Interviewer: What is the target, and where is its site?

Designer: A MaoC-like domain-containing protein. The site, mostly loops and helices, is approached by a nanobody. Every structure and binding outcome here is computed, not measured.

Interviewer: The target sequence is: MTITYDSVSVGDALPPHTSAPISRHTLALYCGASGDHNPIHVDSDFARSSGMPDVFAHGMLSMAFLAQLLTKWVPQEQIRHWGVRFTSITPVQVKVQCTGKVIEKFEADGERRVRLEITAATDKGQQTLAGDAIVALP

The starting nanobody, our first reference, is: EVQLVESGGGLVQAGESLRLSCAASGSISDADLVGWYRQPPGKQREGVAAILSYDILYYAESVKGRFAISKANAKNTVYLQMNSLRPEDTAVYYCKVLRNYRLYWGQGTQVTVSS

Numbering is sequential along each chain, with no antibody scheme. The binder's CDR2 residues I56 and Y58 touch target F86/S88 and M52/P53 respectively. Its CDR3 residue Y101 lies against target H37, N38 and P39, hydrogen-bonding to H37's backbone. Is I56L+Y58I+Y101T a predicted improvement?

Designer: No, a large step backward. The model cannot place this variant reliably. Losing two aromatic rings may remove too much surface.

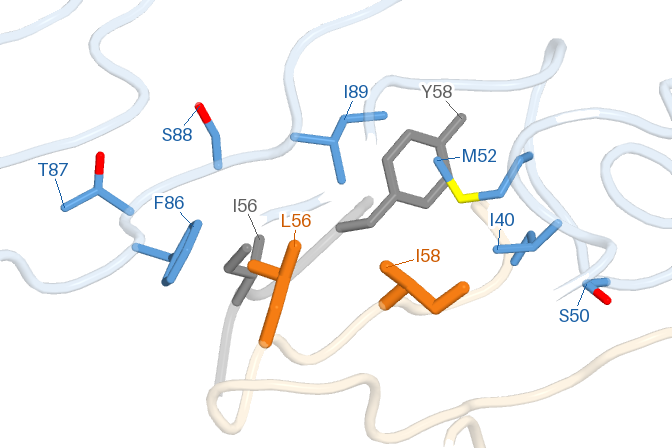
I56L and Y58I near target M52, F86 and S88, with old side chains gray, new ones orange and target residues blue. Dashes in these pictures mark polar contacts in a single prediction; the text counts only contacts that most of the models share.

Interviewer: Y58H+Y101T changes the same two tyrosines. Bad news for binding?

Designer: Yes, predicted binding suffers badly, again with no dependable pose. Y101T is common to both variants, making it a suspect.

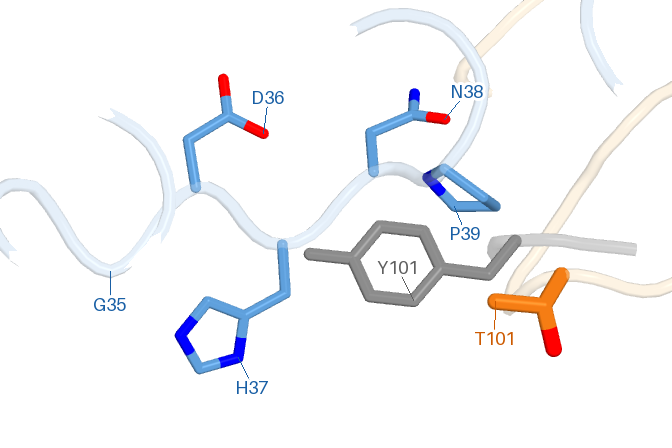
Y101T beside target H37, N38 and P39.

Interviewer: Binder L33, in CDR1, touches target M52, while K96, in CDR3, contacts target S50 and hydrogen-bonds to its backbone. Can I order L33G+K96F without losing binding?

Designer: No, binding likely drops sharply. The placement is uncertain, but glycine offers no side chain for packing, and phenylalanine's ring cannot donate that bond.

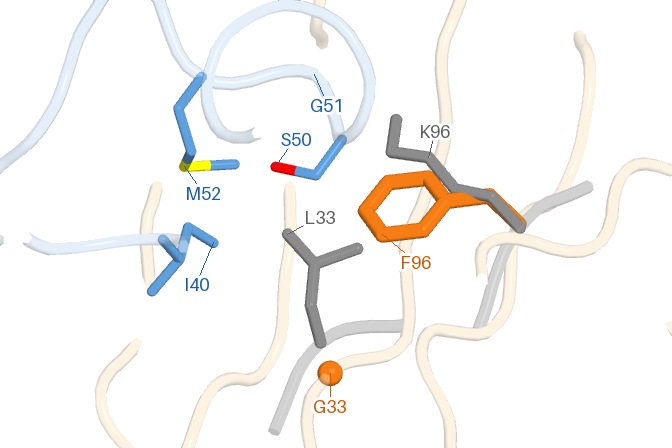
L33G and K96F near target S50 and M52.

Interviewer: Binder L52, in CDR2, rests against target M52 and F56. Is L52T+Y101P tighter or looser?

Designer: Much looser, in the prediction. Threonine keeps only target F56. Proline grazes target F46, giving up the tyrosine's contacts, and binder L103 loses target S49. Both replacements seem too small.

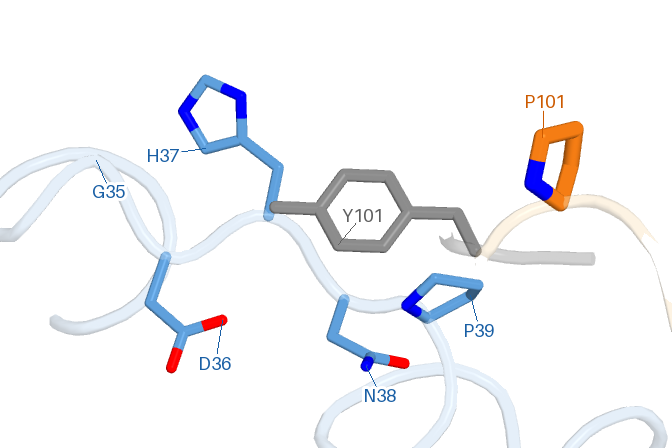
Y101P beside target H37, N38 and P39.

Interviewer: Binder Y54, in CDR2, meets target G59 and F86. Does Y54H+Y101S strengthen binding?

Designer: No, modelled binding weakens greatly. Histidine retains target F86, serine only brushes target P39 and F46, and binder L103 again loses S49. Serine probably cannot span the loop as tyrosine does.

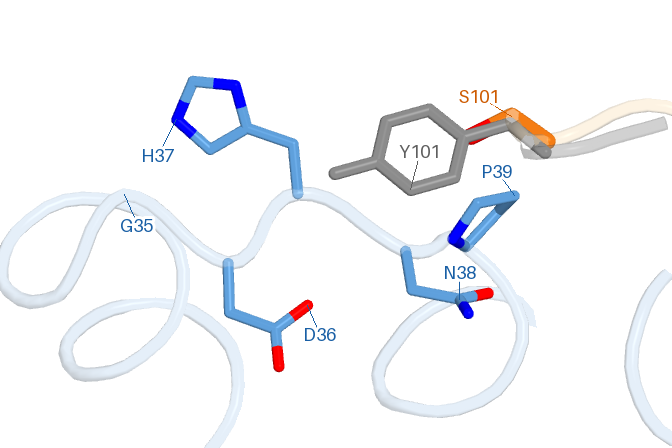
Y101S beside target H37, N38 and P39.

Interviewer: True or false: I56T+Y58L, at the positions facing target F86/S88 and M52/P53, would boost affinity.

Designer: False; predicted affinity falls steeply, with no trustworthy pose. Binder Y101 is intact, so these CDR2 positions appear to matter in their own right.

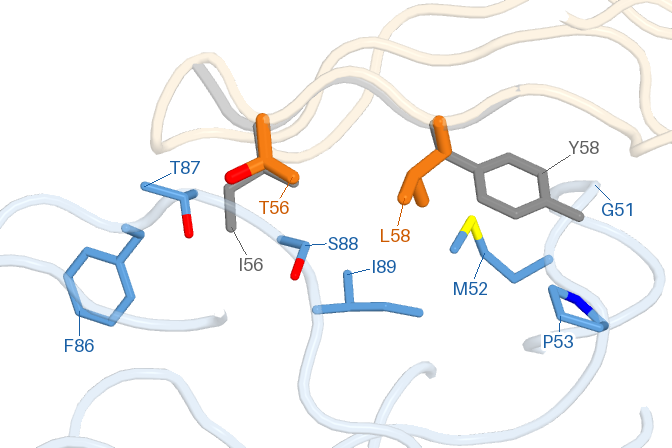
I56T and Y58L, overlaid on the reference pose, near target M52, P53 and F86.

Interviewer: Binder D32, in CDR1, hydrogen-bonds to target N38; N100, in CDR3, has no lasting contact. Is D32E+N100R a predicted improvement?

Designer: No, roughly equal. Glutamate hardly reaches N38, arginine finds no steady partner, and binder Y101 gains a bond to N38's backbone. The aspartate's bond may be dispensable.

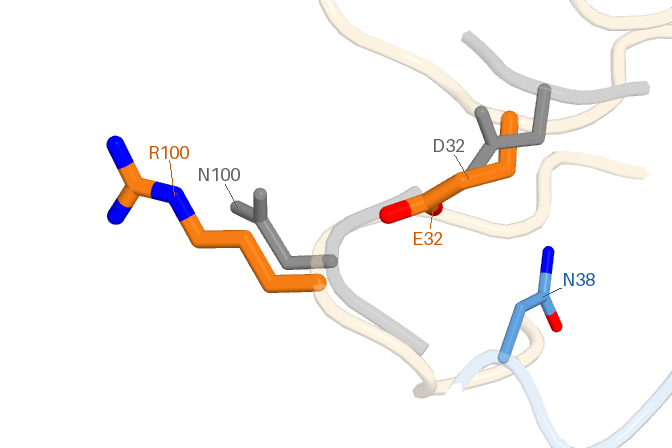
D32E and N100R with target N38.

Interviewer: D32W+I56F+Y58H replaces that aspartate and the CDR2 pair facing target F86/S88 and M52/P53. Bad news?

Designer: Yes, computed binding suffers. Tryptophan covers target H37 to P39, and phenylalanine trades target F86 for T87 and I89. Histidine bonds to target G51's backbone but loses P53. Elsewhere, new hydrogen bonds appear, while binder L33 loses target M52 and L98 loses target I40. They may not repay the lost nonpolar packing.

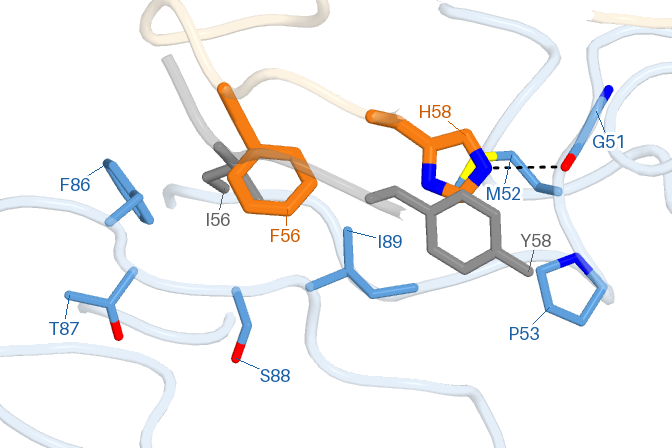
I56F and Y58H near target G51, M52, S88 and I89.

Interviewer: Can I safely order Y54H+Y58W, changing the tyrosines on target G59/F86 and M52/P53?

Designer: Yes, binding should improve, and this becomes the reference. Histidine keeps target F86, and tryptophan keeps M52 and P53, perhaps covering them more fully. Neither mutation is isolated, but tolerating Y54H here points to Y101S as the earlier problem.

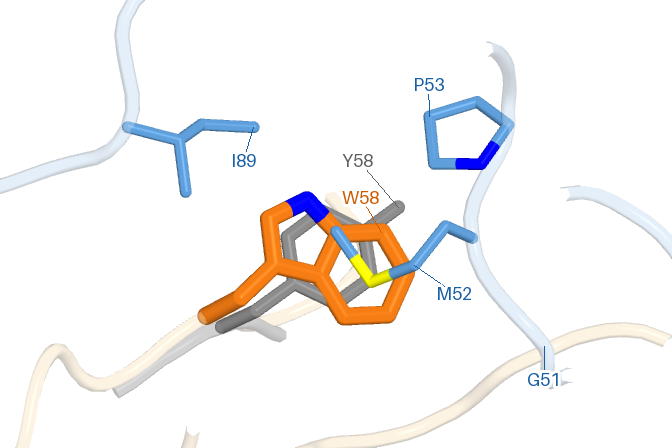
Y58W beside target M52 and P53.

Interviewer: Binder K96 now contacts target S49 and S50, bonding to S49's backbone. L103, in CDR3, touches both serines and F46. Is K96R+Y101L+L103Y tighter or looser?

Designer: Predicted to be far looser, with no settled pose. Leucine lacks Y101's ring and hydroxyl, and the two bulkier residues may crowd the target's helix.

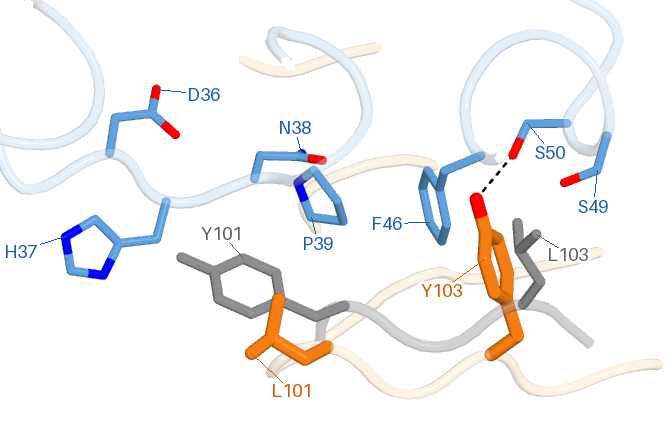
Y101L and L103Y near target H37, P39, F46 and S50.

Interviewer: Does K96R+L103E, at the same serine-facing positions, bring stronger binding?

Designer: No, expected binding is much weaker, and the pose is unresolved. A charge against target F46 could be costly, though K96R is a suspect in both variants.

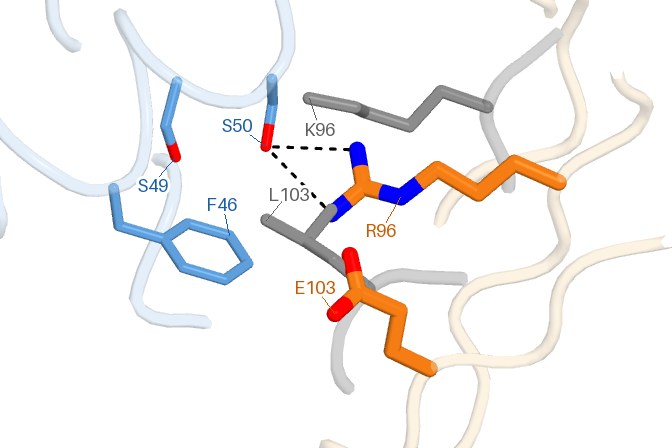
K96R and L103E near target F46, S49 and S50.

Interviewer: True or false: L52M+L103V, replacing the leucines on target M52/F56 and F46/S49/S50, would raise affinity.

Designer: False; modelled affinity drops heavily, without a credible pose. Both replacements are nonpolar, so shape probably matters at one position or both.

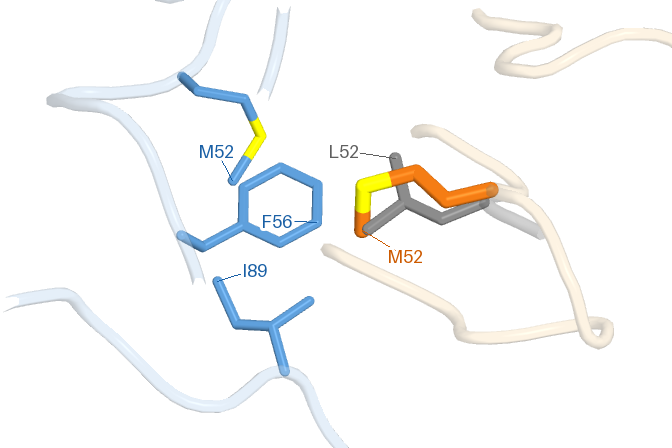
Binder mutation L52M near target M52, F56 and I89.

Interviewer: Binder D32 bonds to target N38, S53 in CDR2 has no stable contact, and I56 touches target F86 and S88. Is D32F+S53E+I56V a predicted improvement?

Designer: Yes, and it is the new reference. Phenylalanine settles against target I40 and F56, glutamate skims target G59, and valine keeps isoleucine's partners. The new hydrophobic packing is a plausible cause, although the three mutations are not separated.

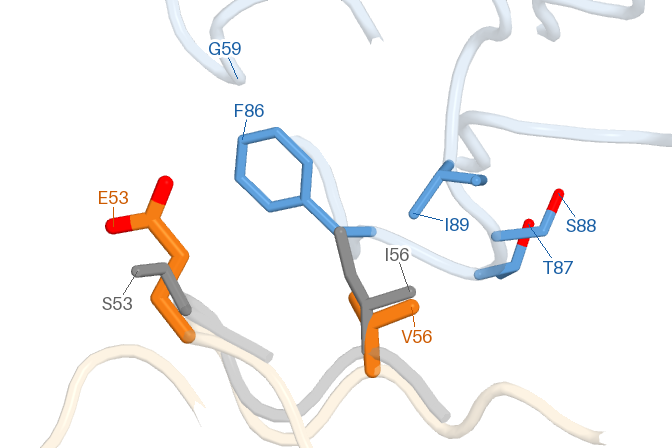
S53E and I56V near target G59, F86 and S88.

Interviewer: Binder L33 touches target M52, and H54 touches target F86. Is L33G+H54K bad news?

Designer: Yes, predicted binding suffers severely. No reliable pose emerges, as with the earlier L33G variant. Glycine may leave a gap, and lysine may suit F86 less than a ring does.

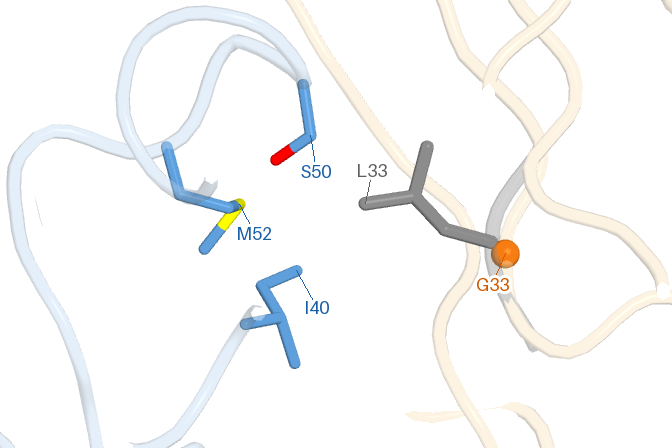
L33G, overlaid on the reference pose, near target I40, S50 and M52.

Interviewer: Binder F32 sits on target I40 and F56, and Y101 on H37 to P39. Can I order F32Y+Y101W without worry?

Designer: No, binding likely drops. Tyrosine bonds to target H41 and touches N38 but leaves F56. Tryptophan keeps the loop contacts without the backbone bond. Binder E53 also comes near target D36, so repulsion may contribute.

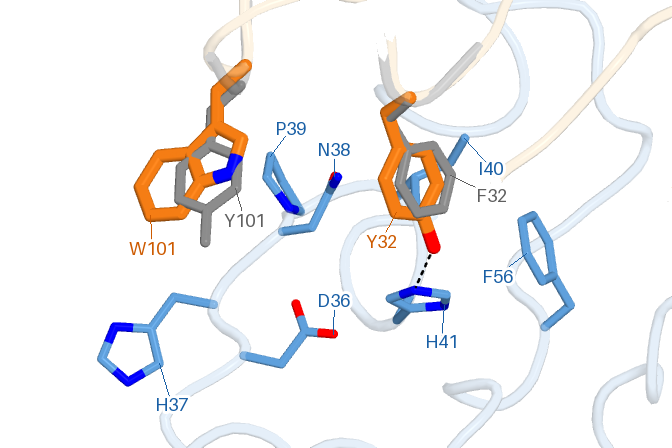
F32Y and Y101W near target H37, N38, H41 and F56.

Interviewer: Binder L33 touches target M52, and K96 now only rests against target S50. Is L33M+K96Q tighter or looser?

Designer: Tighter, by prediction, so it becomes the reference. Methionine reaches target I40, S50 and M52, and glutamine bonds to S50's backbone, although binder L52 loses target M52. A longer nonpolar chain and an uncharged donor could both help.

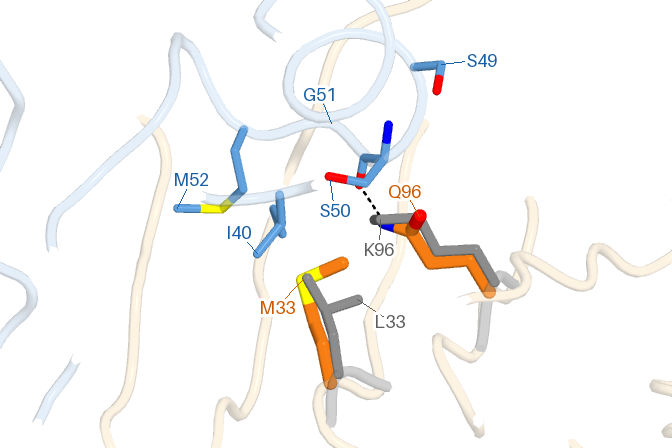
L33M and K96Q near target I40, S50 and M52.

Interviewer: Binder V56 touches target F86 and S88, and Y101 still bonds to target H37. Does V56L+Y101W strengthen binding?

Designer: No, computed binding weakens. Leucine shifts from target F86 toward T87 and I89, tryptophan again lacks the backbone bond, and binder F32 loses a contact with target H41. Any of these losses could contribute.

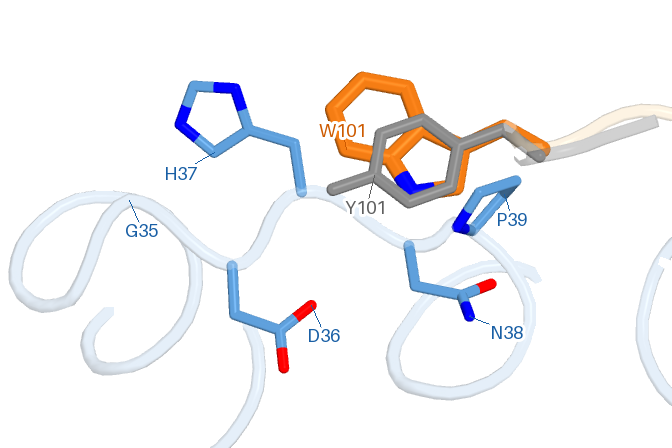
Y101W beside target H37, N38 and P39.

Interviewer: Which design is best overall?

Designer: The one carrying D32F+L33M+S53E+Y54H+I56V+Y58W+K96Q. It is predicted to bind far better than the start, with a confidently modelled interface: EVQLVESGGGLVQAGESLRLSCAASGSISDAFMVGWYRQPPGKQREGVAAILEHDVLWYAESVKGRFAISKANAKNTVYLQMNSLRPEDTAVYYCQVLRNYRLYWGQGTQVTVSS

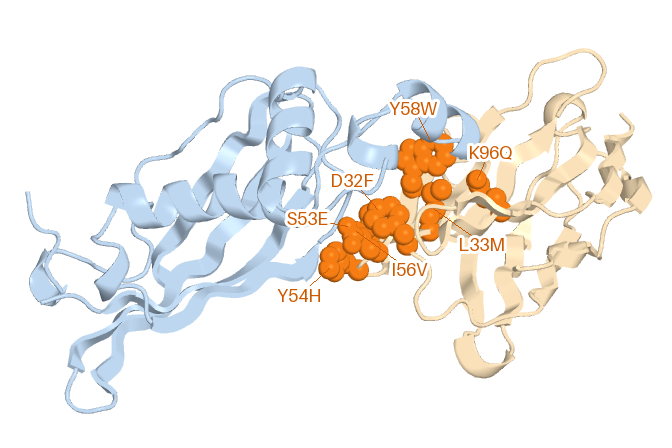
The final complex, with the target pale blue, the binder pale orange and changed side chains as orange spheres.

Interviewer: What does this target want from a binder?

Designer: The predictions favor nonpolar packing supported by hydrogen bonds to its backbone. In CDR1, that means phenylalanine at 32 and methionine at 33, covering target I40, F56 and M52. In CDR2, they favor leucine at 52, a ring at 54 and a small branched hydrophobe at 56 against target F86, and a large aromatic at 58 over target M52 and P53. In CDR3, they favor glutamine at 96 for target S50, leucines at 98 and 103 against target F46, and tyrosine at 101 on the target's H37 loop.

Every variant replacing binder Y101 or L103 scores worse. The predictions also argue against glycine at 33, arginine or phenylalanine at 96, and aliphatic residues at 58. Since the mutations always come in groups, each individual preference remains an inference.